# Side-chain swaps in a nanobody designed against an ImmA/IrrE family metallo-endopeptidase

Target, from Lactobacillaceae: MDLSLELKLKKRGIKVAYANLDNTDGFVTYVKQQSVIFIANGLPEERENEVVLHELAHLDLDHESICYGDYFTNDRVRTVMESNANAAVLKKTLKDYLATYNLTPAEVNPVKFLEHFGFSADLEYTLMQILGS

Starting nanobody (numbered sequentially, as is the target): EVQLVESGGGVVQPGGSLRLSCAASGSISSILIEAWYRQAPGKQRELVALIILGELKDSADSVKGRFTISRVNAKDTVYLQMNSLRPEDTALYYCYMLFQRGGTIRGYWGQGTLVTVSS

Folding the sequences together gives this model.
């Protein structure tokens, strides 16, 4: 995990725990006034960074009021929350990338961008919508 | 289907002690979080204590030094030892467990056990 991410989590009082997770690379759960991000063991660093950014997006979108009951037991709520979190992480990562390298959206190769930052290839359509907006 | 069964609640005088138990019925593969919550009449449910991955324990400031969460490694049972009880500890106490079962991560709540601390 990037040092800047570690410092951000520590400053926000967010606990991180690494576990063997069967069907996910990570998730966030709420224990009142204490957020815990669980990360799967053995992830590549780029994927681990994306997992952390994804779970931070859940917290920033104020999903905590839903997560500890509905997130794991309601497929519709889970789908909407995951879609919103993915879009938020892509937008932020893209904004930082464009600013860092002084690029326009037209100069971004979507497939290579997703690979470089450890995103799933399934997000290509979502990224293309963001790039064309 | 997994069910959480709390026990050990009751009526106790201020300064007294109680030990709550929460047992999981059913098969679970790994526990991620074990926790106790409470809800007093007219108040929101609040965290009392938790264990993350069976190792990291924490508790609310209001109960630190008085309440201790624990588990026995060979059992799917979590305990809350409550000492030096006060009237403001009167609440319905809920067990919560987050664990993996059959590749799915699920959180479960018990029905609650009532603790009354009468002056």

All structures and outcomes here are computed predictions, not laboratory measurements.

## The CDR loops and target Phe27, Phe38 and Phe72

In p.Leu32Phe/p.Glu55Tyr/p.Gly107Glu, only Leu32 (CDR1) starts with steady contacts, against target Phe27 and Phe38. Predicted affinity comes out about even with the starting design, which remains the current lead. Phe32 adds target Ala19 and Leu21, and Glu107 meets target Tyr68. Binder Gln100 trades contacts with target Asn20 and Leu21 for more with Asp22, so gains and losses may cancel.

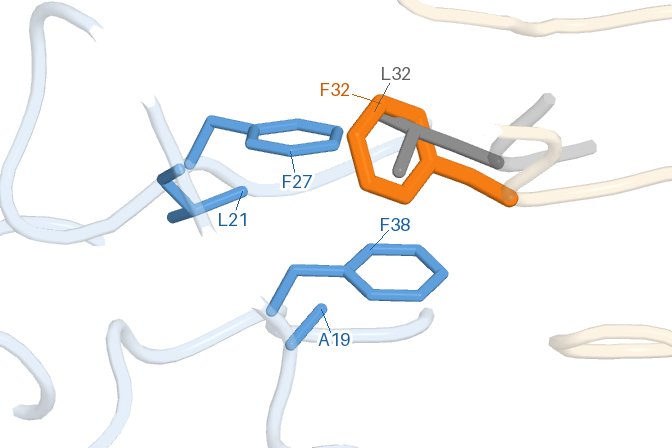
The p.Leu32Phe swap beside target Ala19, Leu21, Phe27 and Phe38, with the old side chain gray, the new orange and target residues blue. These views use one predicted model apiece and draw its polar contacts as dashes; the text follows the consensus of the predictions, so the two can differ.

Variant p.Leu56Gln/p.Tyr96Ala/p.Gln100Arg replaces two residues without steady contacts and Gln100 (CDR3), which hydrogen-bonds to the backbone of target Asn20 and Asp22. The binder is expected to bind less tightly, and no reliable pose emerges. Arginine may be too long to reproduce those bonds, though the other swaps could contribute.

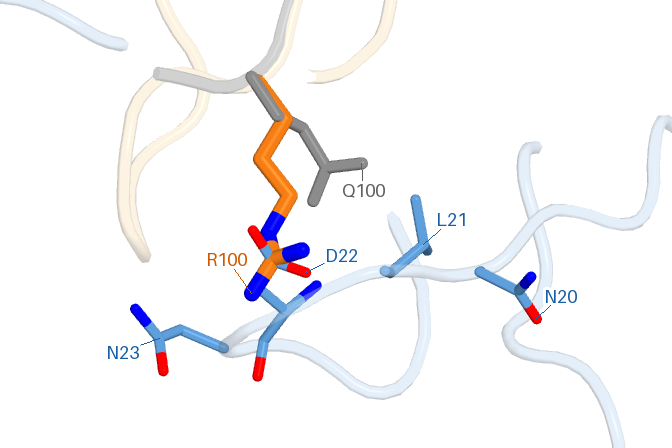
The p.Gln100Arg swap, overlaid on the earlier pose, near target Asn20, Leu21, Asp22 and Asn23.

In p.Leu32Met/p.Asp58Ser/p.Thr104Ser/p.Ile105Val, Leu32 and Ile105 (CDR3) share target Phe27 and touch Phe38 and Phe72, respectively. Asp58 grazes target Lys15 and Gln34, while Thr104 has no steady partner. The modelled grip loosens, and placement becomes uncertain. Flexible methionine and shorter valine may cover the aromatic patch less well.

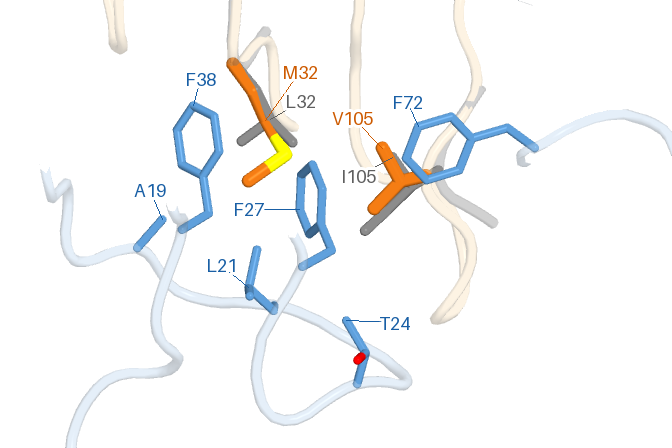
The p.Ile105Val and p.Leu32Met swaps, overlaid on the earlier pose, near target Phe27, Phe38 and Phe72.

Variant p.Thr104Arg changes only that unengaged CDR3 threonine. It yields roughly equal predicted affinity and is not kept. Arg104 merely brushes target Phe72, suggesting a peripheral position with room to spare.

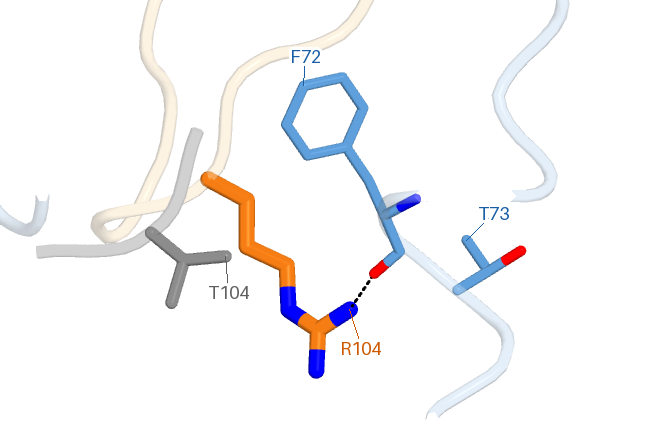
The p.Thr104Arg swap beside target Phe72 and Thr73.

## The surface around target Val31 and Thr29

The binder is next changed by p.Glu34Met/p.Glu55Tyr/p.Gly107Glu, at one position in each CDR, none in steady contact. Predicted binding is enhanced, and this becomes the current lead. Glu107 skims target Tyr68, and binder Tyr96 now meets target Val31. The first variant shared two of these swaps without gain, which points tentatively to Met34, although it also carried Phe32. Met34 has no steady target contact, so any effect is probably indirect.

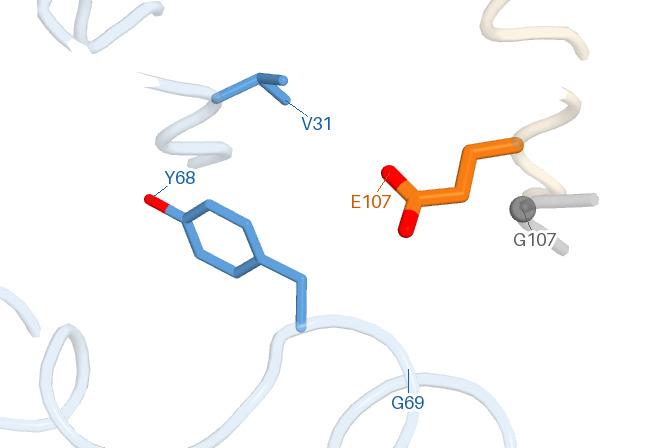
The p.Gly107Glu swap near target Val31, Tyr68 and Gly69.

Variant p.Leu98Asp/p.Gly103Asn/p.Glu107Asp alters CDR3, where Leu98 rests on target Thr29, the Gly103 backbone bonds to target Asn23, and Glu107 skims target Tyr68. It is predicted to leave the binder far less able to bind, with no dependable pose. Burying a carboxylate in place of leucine is a plausible cost.

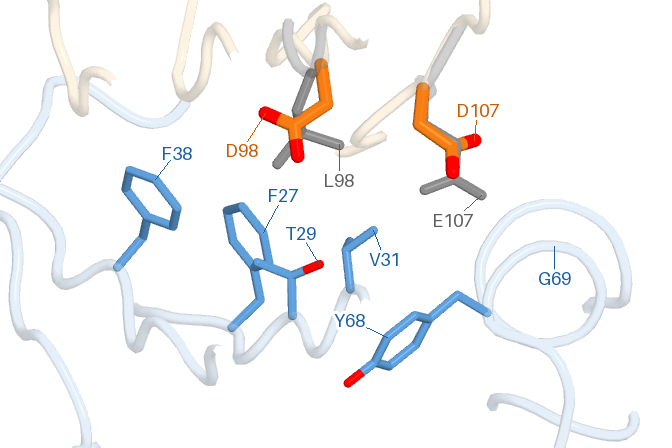
The p.Leu98Asp and p.Glu107Asp swaps, overlaid on the earlier pose, near target Phe27, Thr29 and Tyr68.

Variant p.Leu53Met/p.Leu98Asn/p.Ile105Tyr replaces three aliphatic contacts: Leu53 (CDR2) on target Ala17, Ala19 and Phe38, Leu98 on target Thr29, and Ile105 on target Phe27 and Phe72. Its predicted affinity comes out far behind the current lead, and its pose is unresolved. Asparagine is uncharged, so lost hydrophobic packing could explain both results at position 98, though neither isolates it.

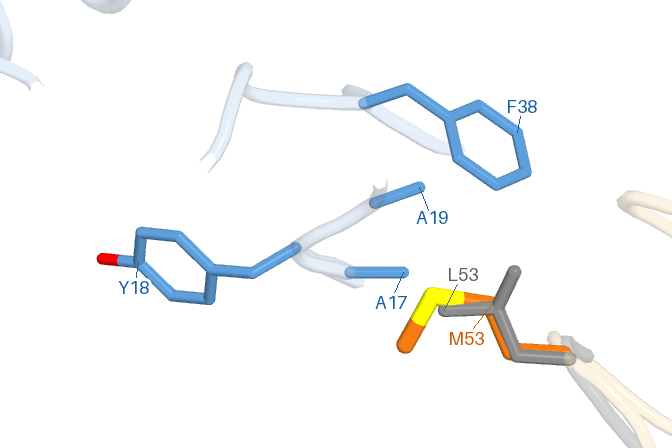
The p.Leu53Met swap, overlaid on the earlier pose, near target Ala17, Ala19 and Phe38.

## CDR1 and its neighbouring loops

In p.Leu32Phe/p.Leu56Pro/p.Lys57Ala/p.Arg101Ala, Leu32 lies against target Phe27 and Phe38, Leu56 grazes target Val16 and Ala17, and the two basic residues lack steady partners. The binder is expected to bind much more tightly, and all four swaps enter the current lead. Phe32 again extends to target Ala19 and Leu21, while the other new residues make no steady contact.

The pose also shifts. Binder Ser30 bonds to the target Asn20 backbone, and binder Leu47 and Leu50 meet target Lys32. Binder Tyr37, Ile52 and Asp58 release target Val31, Phe38 and Lys15, respectively. Phe32 brought no net gain earlier, so its value may depend on its companions, perhaps a stiffer CDR2 or less positive charge.

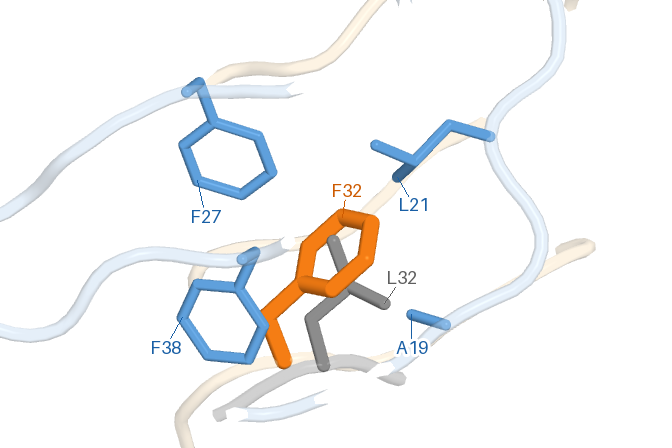
The p.Leu32Phe swap beside target Ala19, Leu21, Phe27 and Phe38.

Variant p.Phe99Leu alters a CDR3 residue with no steady target contact. It gives a predicted affinity gain and becomes the current lead. Leu99 makes no steady contact either, so contacts do not explain the result.

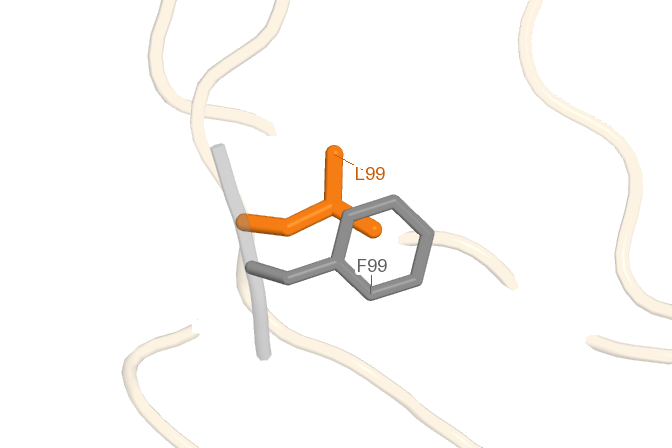
The p.Phe99Leu swap, with no target residue close enough to draw.

The binder is changed by p.Phe32Leu/p.Tyr55Glu/p.Ala57Lys/p.Glu107Gly, restoring four starting residues. In the current lead, Phe32 covers its four target partners, and Tyr55 (CDR2) now lies on target Lys15 and Val16, bonding to the latter's backbone. Ala57 and Glu107 are unengaged. Predicted binding is severely impaired. Leu32 loses target Ala19, Glu55 only brushes target Tyr18, and the salt bridge from binder Asp58 to target Lys32 disappears. Binder Ile33 and Ile52 move from target Val31 to Phe38, suggesting that the two rings help hold the shifted pose.

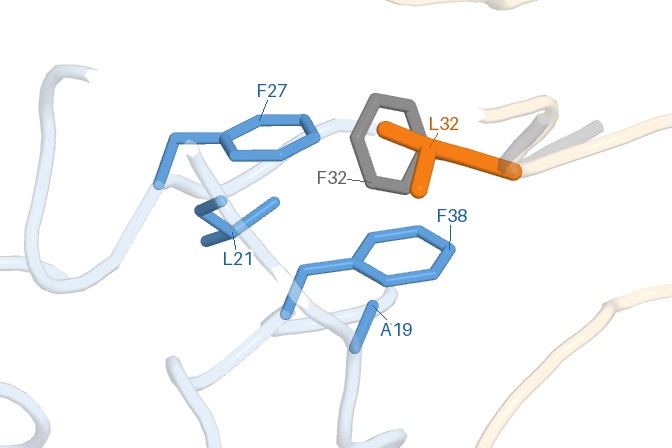
The p.Phe32Leu swap beside target Ala19, Leu21, Phe27 and Phe38.

## CDR2, CDR3 and the target's strands and loops

In p.Ser29Asn/p.Leu50Val/p.Gly103Ser/p.Ile105Thr, Ser29 (CDR1) and Gly103 hydrogen-bond to target Asp22 and Asn23, respectively. Leu50 (CDR2) spans target Val31 and Lys32, and Ile105 rests on target Phe27. The variant is predicted to be much less able to bind. Both hydrogen bonds vanish, Val50 loses target Val31, and Thr105 exchanges target Phe27 for Phe72. Binder Gln100 also loses several contacts, so the fit to the target's Asn20–Asn23 loop appears disrupted.

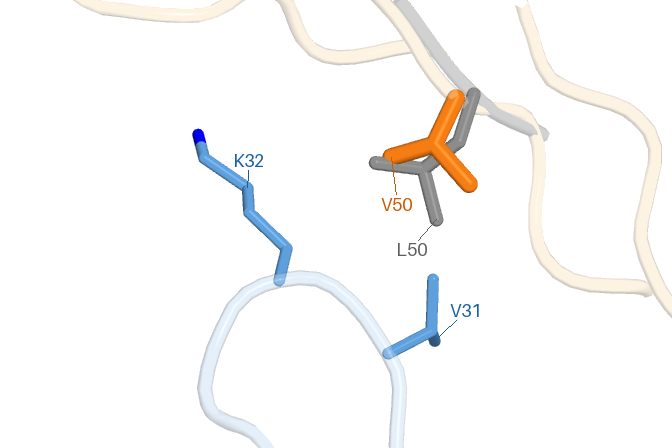
The p.Leu50Val swap beside target Val31 and Lys32.

Variant p.Ile105Trp changes only the isoleucine on target Phe27. Its computed affinity comes out far behind the current lead, with no credible pose. The indole is probably too bulky. Smaller valine and threonine also appeared in weaker variants, so this site may need a close match in shape.

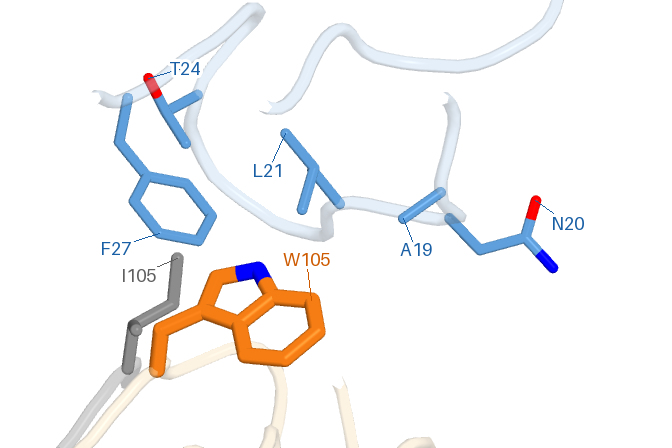
The p.Ile105Trp swap, overlaid on the earlier pose, near target Leu21, Thr24 and Phe27.

Variant p.Tyr55Glu/p.Asp58Val/p.Gln100Val/p.Glu107Tyr replaces unengaged Glu107 and three polar links: Tyr55 to target Val16, Asp58 to target Lys32, and Gln100 to target Asn20 and Asp22. The binder is expected to bind far less tightly and cannot be placed with confidence. Valine side chains form neither salt bridges nor hydrogen bonds, which likely contributes.

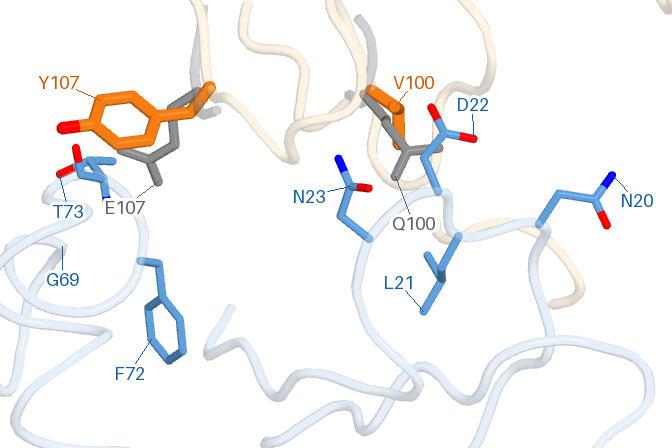
The p.Glu107Tyr and p.Gln100Val swaps, overlaid on the earlier pose, near target Asn20, Asp22 and Phe72.

In p.Leu50Asp/p.Tyr55Phe/p.Gln100Ala/p.Gly103Trp, the outgoing residues engage target Val31/Lys32, Lys15/Val16, Asn20–Asp22 and Asn23, respectively. The modelled grip loosens greatly. Asp50 only grazes its partners, and Ala100 has no steady contact. Phe55 still packs but, lacking a hydroxyl, loses the backbone bond. Trp103 keeps the bond to target Asn23, so the other swaps are likelier causes.

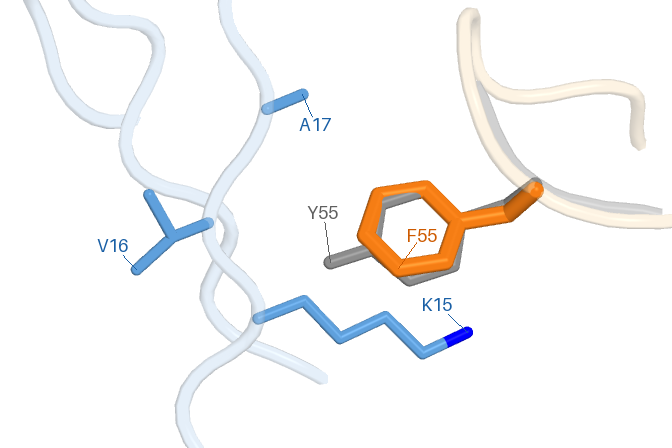
The p.Tyr55Phe swap beside target Lys15, Val16 and Ala17.

Variant p.Tyr55Ile/p.Ser59Asp/p.Gly103Arg replaces the tyrosine on target Lys15 and Val16, and two residues whose backbones bond to the target: Ser59 (CDR2) to Lys32 and Gly103 to Asn23. It shows a large predicted affinity loss. Ile55 hardly reaches the strand, all three hydrogen bonds disappear, and binder Leu50 and Ile52 leave target Val31. New salt bridges, from binder Asp59 to target Lys15 and binder Asp61 to target Lys32, apparently cannot compensate.

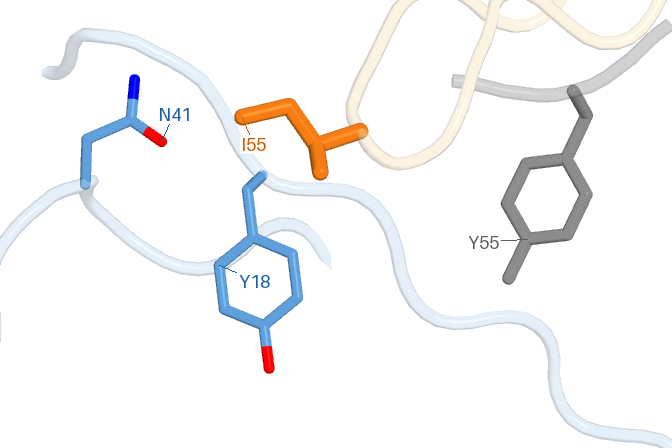
The p.Tyr55Ile swap near target Tyr18 and Asn41, with the earlier binder overlaid on the new pose.

The binder is changed by p.Ile33Arg/p.Leu98Pro/p.Arg106Leu/p.Glu107Gln. Ile33 (CDR1) touches target Val31, Leu98 touches target Phe27 and Thr29, and the other two lack steady partners. Predicted binding is heavily impaired, and no trustworthy pose results. Arginine may bring charge into a nonpolar contact, while proline may remove leucine's packing and distort CDR3.

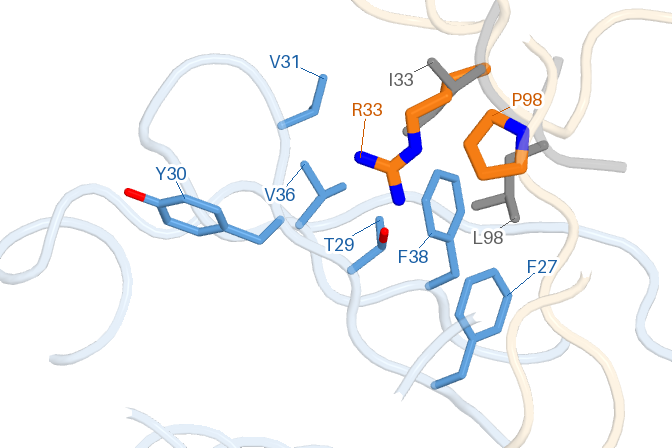
The p.Ile33Arg and p.Leu98Pro swaps, overlaid on the earlier pose, near target Phe27, Thr29 and Val31.

## The whole interface

The best design carries p.Leu32Phe/p.Glu34Met/p.Glu55Tyr/p.Leu56Pro/p.Lys57Ala/p.Phe99Leu/p.Arg101Ala/p.Gly107Glu. It is predicted to bind far better than the start, with moderate confidence in its interface.

Final nanobody: EVQLVESGGGVVQPGGSLRLSCAASGSISSIFIMAWYRQAPGKQRELVALIILGYPADSADSVKGRFTISRVNAKDTVYLQMNSLRPEDTALYYCYMLLQAGGTIREYWGQGTLVTVSS

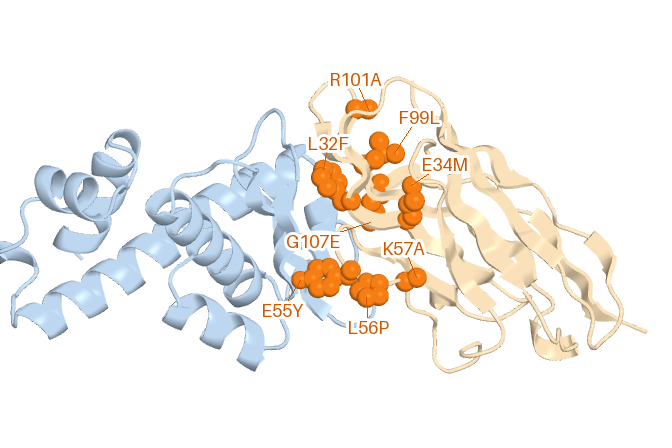
The final complex, with the target pale blue, the binder pale orange and side chains that differ from the start as orange spheres.

The predictions favor a hydrophobic centre. Binder Phe32 covers target Ala19, Leu21, Phe27 and Phe38, flanked by aliphatic Leu53, Leu98 and Ile105. Binder Ile33, Leu50 and Ile52 surround target Val31.

At the edges, they favor specific polar partners. Binder Tyr55 offers both a ring and a hydroxyl to target Lys15 and Val16, and acidic Asp58 pairs with target Lys32. Binder Ser29, Ser30, Gln100 and the Gly103 backbone hydrogen-bond to the target's Asn20–Asn23 loop.

They disfavor tryptophan at binder position 105. Less certainly, because those swaps came in groups, they disfavor charge at 33 or 50, polar residues or proline at 98, and replacing Tyr55 or Gln100. Positions without target contacts still deserve attention, since Leu99 alone improves predicted binding.